The surface this binder covers on its target, a GCN5 family acetyltransferase from an unclassified Marinomonas, is made of loops, helix segments and a short piece of strand, mixing greasy side chains with charged ones and exposed backbone. The 71-residue minibinder meets it with two helices and a trailing loop. Every structure and binding outcome here is a computer prediction, not a measurement.

Target sequence: MEIRKITEIRSDVQHLLNESDLYMQALYPDESNHMETQSTLLNDSTDLIGIFLEDELAAIGAVKRFKSKDSYGEIKRIYVPEKQRGKGLSKVIMSHLHQFLIQDGIPIARLETGIYQPEAIGLYKSLGYRECEPFGEYQLDPLSIFMVKTLTK

Starting binder, the first baseline: NFSEEEKKRIVSFLVKLGRFLMRFLYELRRSGEDYEELIRQVEAMIDAVVKMIMKVRGLPEYYYYNNQFFQ

Co-folded model of the target and the binder:
Amino acid sequence: MEIRKITEIRSDVQHLLNESDLYMQALYPDESNHMETQSTLLNDSTDLIGIFLEDELAAIGAVKRFKSKDSYGEIKRIYVPEKQRGKGLSKVIMSHLHQFLIQDGIPIARLETGIYQPEAIGLYKSLGYRECEPFGEYQLDPLSIFMVKTLTK
Amino acid sequence: NFSEEEKKRIVSFLVKLGRFLMRFLYELRRSGEDYEELIRQVEAMIDAVVKMIMKVRGLPEYYYYNNQFFQ
């Protein structure tokens, strides 16, 4: 297992992003779909990582930093293709993304997810996330769930 | 039977209605007054809106998660 920072969108990364887009579009109407655009995943405020199993890209995830009086990182674009599920890859990605925030002195991780993703919600709860009010530019949405975790070293 | 375009308009309306009801629920809960019955009624309306969205979009109901922050 190898974890790499992704600094350019190559075809394997592009493929997973496209699969993720299609998956979310099938579950949520456009009004409730809050996916990060692909062009912003390589911004200076964002770290995009991938897990490689024997040189095959098996999972991706990103964190976007919001630095203010109440700095936090937003976990985004967590995706594990169906054939790679059940290997704990989401937990590994989350752990690495949390470490990036801790290393930057950012003690709060936040995320938005949807009601049609109970397995993801269960995972986040098992990692110590709890439900919270919308953050940043997010509005209340009947299909959205917002979660927060205080990070400890 | 609704066309795909009609379904999109209906879903857009239901999402907007759900957002309004959630804002209303949020205001009722933080008001400091006893609105327990009205809160319960608004919660039921939000649940119904979510179920209508699922039905119009043809999604199964069996993986549905309530926002525990509002319960």
């Amino acid at each position: 297992m190898e974890i790499r920072k992704i600094t350019e969108i190559r075809s394997d990364v592009q493929h997973l992003l496209n699969e993720s887009d299609l998956y979310m579009q099938a579950l949520y109407p456009d009004e409730s779909n809050h996916m990060e655009t692909q062009s912003t995943l390589l911004n200076d405020s964002t770290d995009l990582i991938g897990i490689f199993l024997e040189d095959e890209l098996a999972a991706i995830g990103a964190v976007k930093r919001f630095k203010s009086k109440d700095s936090y990182g937003e976990i985004k674009r967590i995706y594990v293709p169906e054939k790679q599920r059940g290997k704990g890859l989401s937990k590994v990605i989350m752990s690495h993304l949390h470490q990036f925030l801790i290393q930057d002195g950012i003690p709060i991780a936040r995320l938005e997810t949807g009601i049609y993703q109970p397995e993801a919600i269960g995972l986040y709860k098992s990692l110590g996330y709890r439900e919270c009010e919308p953050f940043g530019e997010y509005q209340l949405d009947p299909l959205s769930i917002f979660m927060v975790k205080t990070l400890t070293k | 039977n609704f066309s795909e375009e009609e379904k999109k308009r209906i879903v857009s309306f239901l999402v907007k209605l759900g957002r309004f009801l959630m804002r209303f629920l949020y205001e009722l809960r933080r008001s400091g007054e006893d609105y327990e019955e009205l809160i319960r009624q608004v919660e039921a309306m939000i649940d119904a809106v979510v179920k209508m969205i699922m039905k119009v979009r043809g999604l199964p109901e069996y993986y549905y998660y309530n926002n525990q922050f509002f319960q």

True or false: the p.Leu59Val/p.Gln68Met variant is predicted to bind less tightly than the baseline. False; it is roughly equal, and the baseline stays. In the binder's loop, residue 59 trades target Tyr116 for Ala26, and residue 68 gives up a backbone hydrogen bond to target Glu131. The pose shifts, and new contacts with target Leu140 may offset the losses.

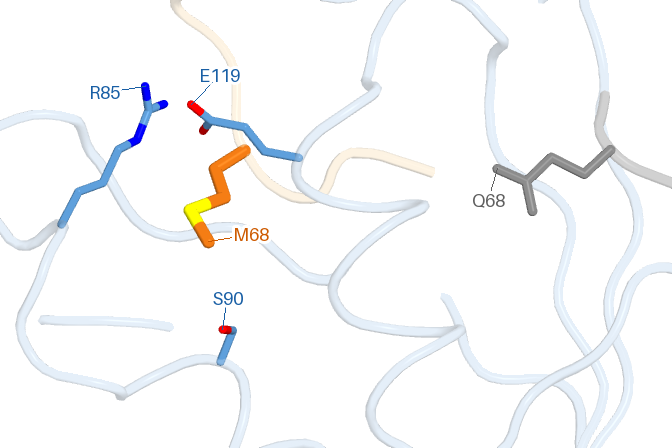
The p.Gln68Met edit near target Arg85, Ser90 and Glu119, with the old side chain gray, the new one orange and target residues blue. In every panel, a dashed line is a polar contact in that particular model; some don't hold up in repeat predictions, and the text doesn't count them.

Does p.Met22Gln/p.Arg57Ser leave predicted binding unchanged? No, it drops sharply, and no reliable complex emerges. Met22, on the first helix, lay against target Leu140 to Pro142. Arg57, on the second, hydrogen-bonded to the backbone of target Gln25 and Leu27. Serine is probably too short to do that, though this pairing cannot separate the edits.

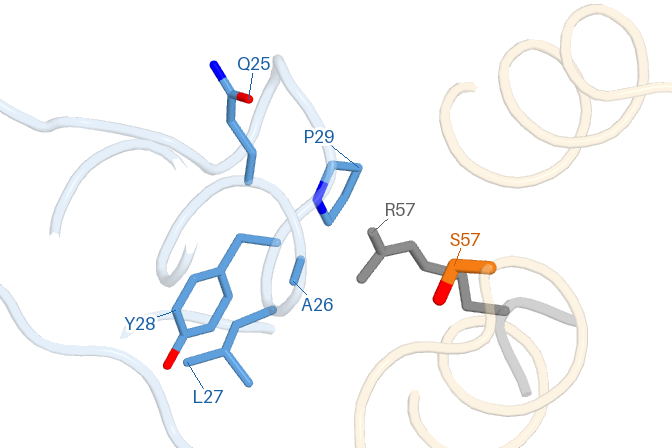
The p.Arg57Ser edit beside target Gln25 to Pro29.

If we swap in p.Val50Tyr, is the binder expected to hold on differently? Yes, it loses much of its hold. Val50, on the second helix, nestles among target Ile115, Pro142 and Leu143. The variant has no dependable placement, suggesting that this hydrophobic niche cannot take a large ring.

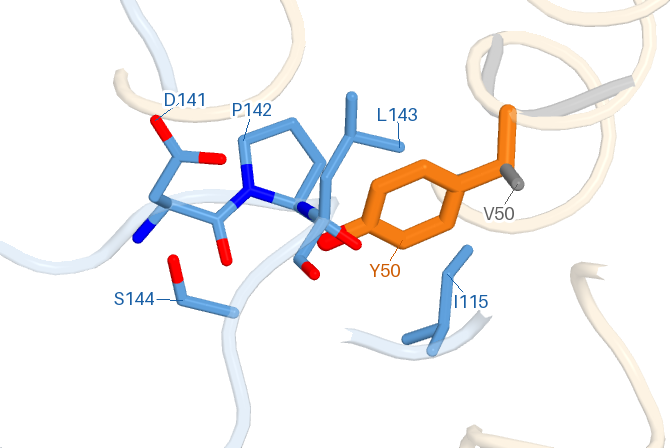
The p.Val50Tyr edit, overlaid on the earlier pose, with target Ile115 and Asp141 to Ser144.

Determine whether predicted binding rises after p.Arg23Glu/p.Leu59Gln. It rises, and this becomes the baseline. On the first helix, Glu23 rests against target Leu140, which arginine only grazed. Gln59 keeps leucine's contact with target Tyr116, and its amide adds hydrogen bonds to the backbone of target Ala26 and Leu27. Either edit could be responsible. The pose also shifts, costing binder Arg19 its salt bridge to target Asp141.

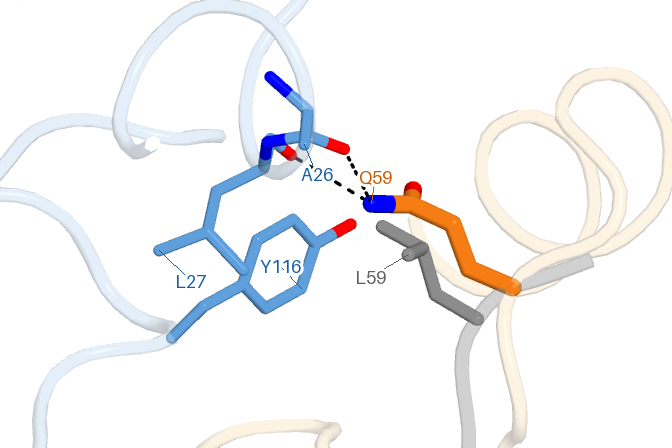
The p.Leu59Gln edit with target Ala26, Leu27 and Tyr116.

True or false: the p.Glu23Asp/p.Val50Ala variant is modelled to bind less tightly than the baseline. True, by a wide margin, with no trustworthy pose. Both side chains shrink, so aspartate may fall short of target Leu140, while alanine may leave a gap beside target Ile115 and Leu143.

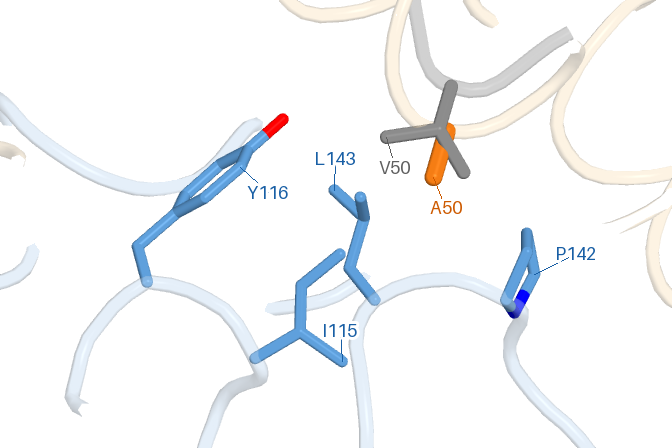
The p.Val50Ala edit with target Ile115, Tyr116, Pro142 and Leu143.

Does p.Gly18Lys/p.Met54Phe/p.Arg57Phe leave computed binding unchanged? No, it falls steeply, and the binder's position becomes uncertain. Gly18, on the first helix, skimmed target Pro142, and Met54, on the second, leaned on target Tyr116. Bulkier replacements may crowd both sites, and phenylalanine cannot supply Arg57's hydrogen bonds.

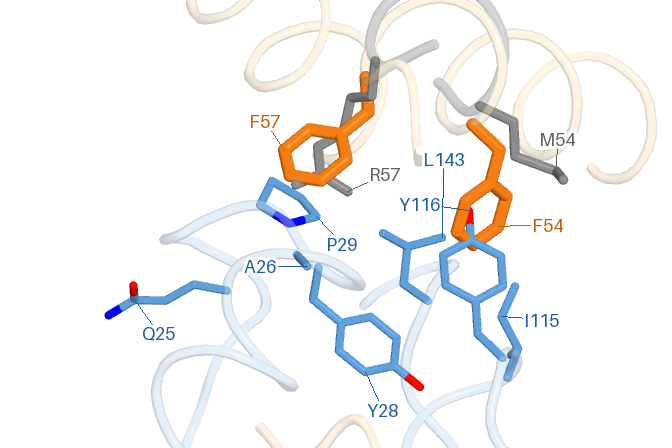
The p.Met54Phe and p.Arg57Phe edits, overlaid on the earlier pose, near target Tyr28, Pro29 and Tyr116.

With p.Tyr62Leu swapped in, is the predicted hold any different? Yes, it is better, and the edit carries forward. The loop tyrosine had no lasting partner, whereas leucine settles against target Tyr116. Binder Tyr65 also gains hydrogen bonds to target Ile115, Lys125 and Glu131, so the smaller hydrophobic residue may help seat the whole loop.

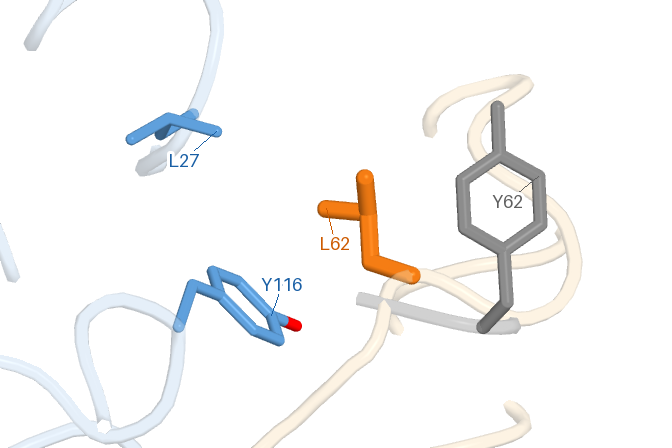
The p.Tyr62Leu edit with target Leu27 and Tyr116.

Determine whether modelled binding rises after p.Tyr63Ile/p.Tyr65Lys. No, it falls. In the loop, residue 63 moves from target Pro118 to Ile115 and Tyr116. Tyr65 lay against target Ile115, Ile121 and Ile145 while hydrogen-bonding to Lys125 and Glu131, but lysine finds no stable contact. Losing a ring that serves both greasy and polar neighbors is the likelier cause.

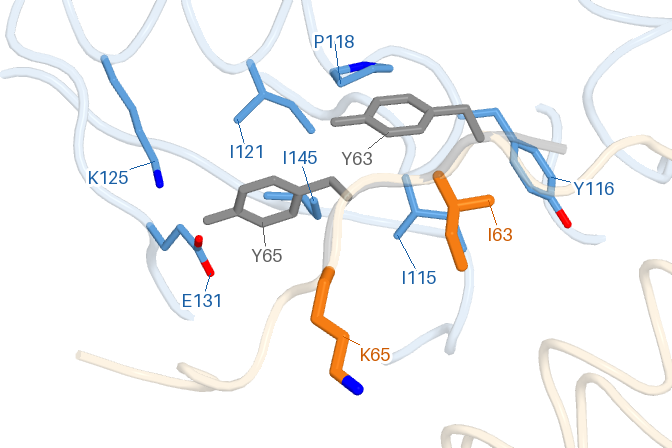
The p.Tyr63Ile and p.Tyr65Lys edits with target Ile115, Pro118, Ile121, Lys125, Glu131 and Ile145.

True or false: the p.Gly18Phe/p.Arg57Tyr variant is expected to bind less tightly than the baseline. True, far less, and it has no convincing pose. Tyrosine probably cannot reproduce arginine's bonds to the backbone of target Gln25, Leu27 and Tyr28. Phenylalanine may also collide with target Pro142, so the cause remains ambiguous.

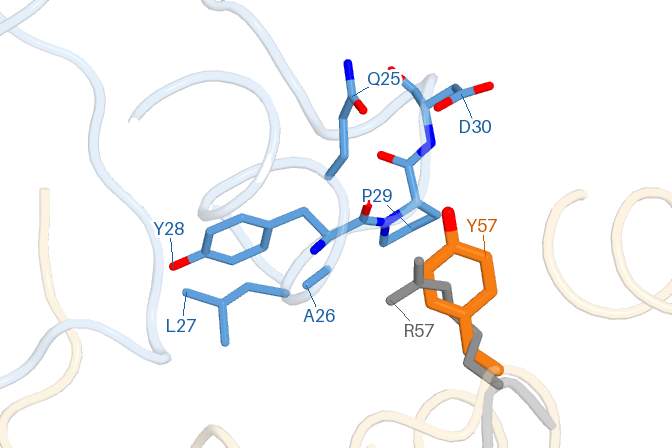
The p.Arg57Tyr edit, overlaid on the earlier pose, beside target Gln25 to Asp30.

Does p.Tyr26Thr/p.Gln59Asp leave predicted binding unchanged? No, it declines greatly, and the pose moves. Tyr26, on the first helix, hydrogen-bonded to target Glu133; threonine merely brushes target Leu140. Asp59 loses glutamine's bonds to target Ala26 and Leu27, and its negative charge may sit poorly near their backbone oxygens.

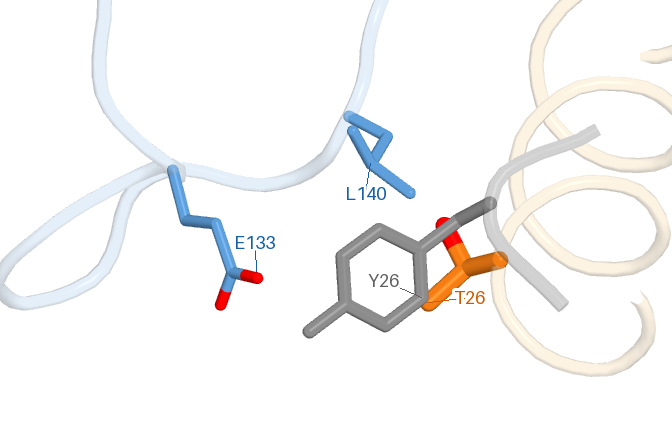
The p.Tyr26Thr edit with target Glu133 and Leu140.

If we swap in p.Glu23Asp/p.Leu62Arg/p.Tyr65Glu, does the modelled hold change? Yes, it weakens drastically, leaving no credible complex. Residue 23 shortens beside target Leu140, while charges replace the leucine against target Tyr116 and the tyrosine among the target's isoleucines. Those hydrophobic surfaces probably disfavor charge, though no edit is tested alone.

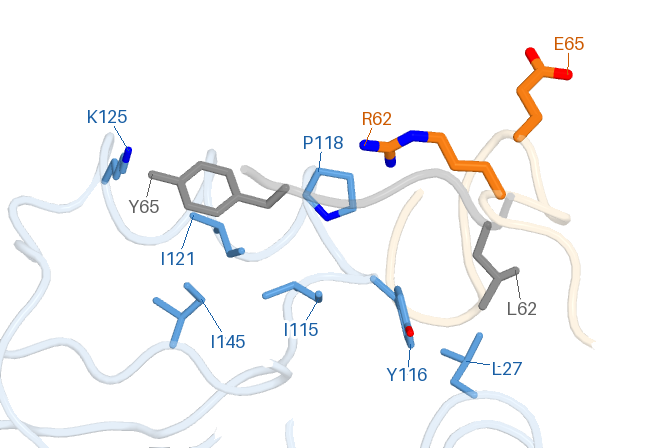
The p.Leu62Arg and p.Tyr65Glu edits, overlaid on the earlier pose, near target Ile115, Tyr116, Ile121 and Ile145.

Determine whether computed binding rises after p.Met22Gln/p.Met54Ala/p.Gln68Lys. Yes, and all three edits join the baseline. Gln22 keeps contact with target Leu140 and adds a hydrogen bond to the backbone of target Asp141. Ala54 largely withdraws from target Tyr116. Lys68 closes in on the oppositely charged target Glu131, though its hydrogen bond involves backbone. That Gln22 is tolerated here points to Ser57 as the earlier pair's problem.

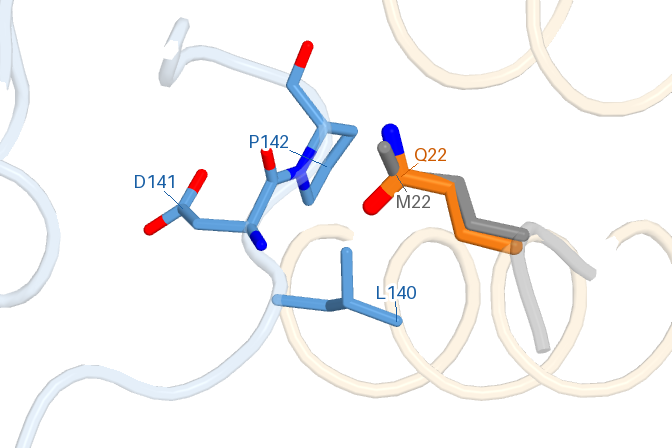
The p.Met22Gln edit with target Leu140, Asp141 and Pro142.

True or false: the p.Tyr26Leu/p.Phe69Leu variant is predicted to bind less tightly than the baseline. False; it binds more tightly and becomes the baseline. Tyr26 no longer had a steady partner, and leucine just reaches target Leu140. In the loop, Leu69 gives up most of phenylalanine's contact with target Glu131 to Glu133, while binder Phe70 picks up target Cys132. These contacts do not clearly explain the gain.

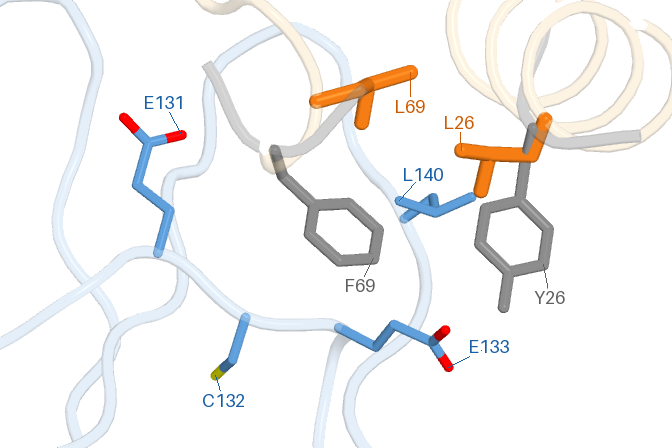
The p.Tyr26Leu and p.Phe69Leu edits with target Glu131, Cys132, Glu133 and Leu140.

Does p.Val15Thr leave modelled binding unchanged? No, it goes down. Both side chains sit against target Glu31 from the first helix, but binder Ile53 loses touch with target Leu143. Threonine matches valine's shape, so its hydroxyl may be costly to bury here.

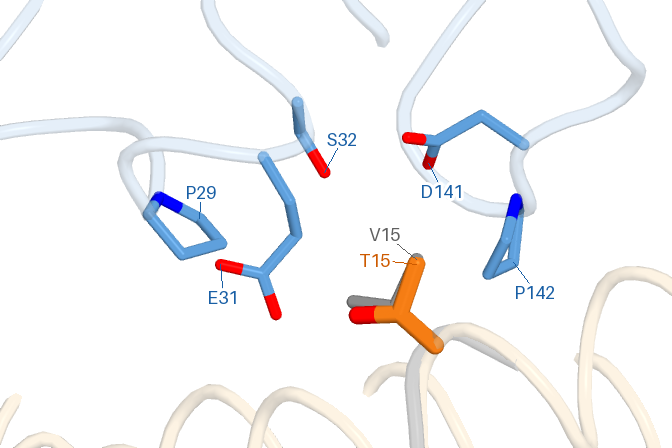
The p.Val15Thr edit with target Pro29, Glu31, Ser32, Asp141 and Pro142.

If we swap in p.Gln22Met, is the binder expected to hold on differently? Not really, so Gln22 stays. Methionine exchanges the hydrogen bond to target Asp141 for broader contact along Leu140 to Pro142, apparently an even trade. This suggests that the earlier three-edit gain owed more to Ala54, Lys68 or both.

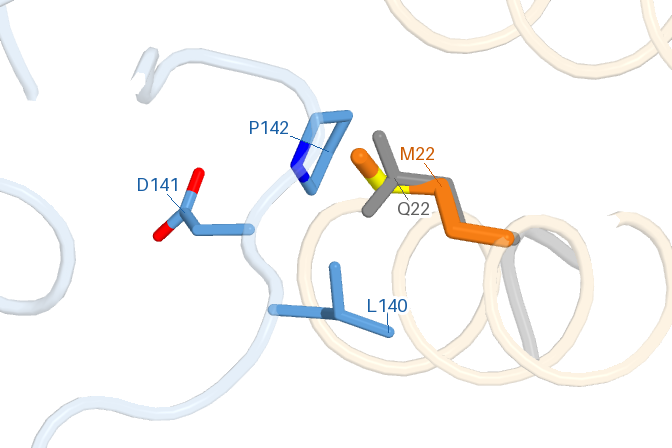
The p.Gln22Met edit with target Leu140, Asp141 and Pro142.

Determine whether predicted binding rises after p.Arg19Met/p.Tyr63His. No, it falls a long way, and the binder cannot be placed reliably. Arg19, on the first helix, hydrogen-bonded to target Gln139 and lay along Leu140, while Tyr63 covered target Pro118. Methionine lacks arginine's hydrogen-bond donors and histidine offers a smaller, more polar ring, so either could matter.

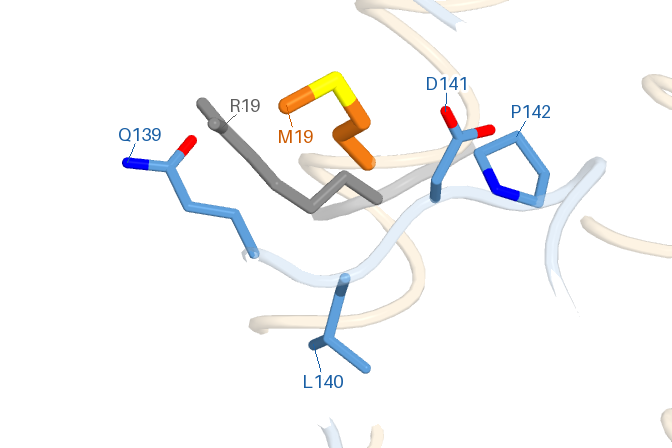
The p.Arg19Met edit with target Gln139 to Pro142.

The best design carries p.Met22Gln/p.Arg23Glu/p.Tyr26Leu/p.Met54Ala/p.Leu59Gln/p.Tyr62Leu/p.Gln68Lys/p.Phe69Leu and is predicted to bind far better than the start.

Final binder: NFSEEEKKRIVSFLVKLGRFLQEFLLELRRSGEDYEELIRQVEAMIDAVVKMIAKVRGQPELYYYNNKLFQ

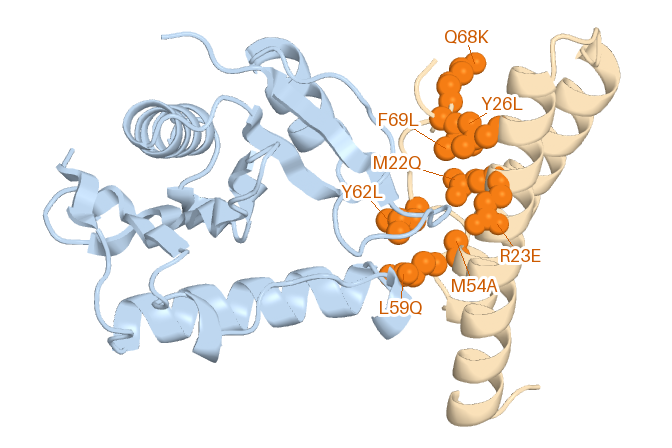
The final complex, with the target pale blue, the binder pale orange and side chains that differ from the start as orange spheres.

For this target, the predictions favor modestly sized hydrophobic side chains on the binder: valine at 50 against target Ile115 and Leu143, leucine at 62 against target Tyr116, and valine at 15 beside target Glu31. Position 22 takes glutamine or methionine about equally well.

With less certainty, since these positions changed only alongside others, they favor hydrogen-bond donors with reach: binder Arg57 and Gln59 for the target backbone from Gln25 to Tyr28, and binder Arg19 for target Gln139. The same caution applies to binder Tyr65, which spans the target's isoleucines and its Lys125 and Glu131. The predictions argue against a large ring at binder position 50 and threonine at 15, and more tentatively against bulk at 18, aspartate at 23 or 59, charge at 62 or 65, and replacing Arg57.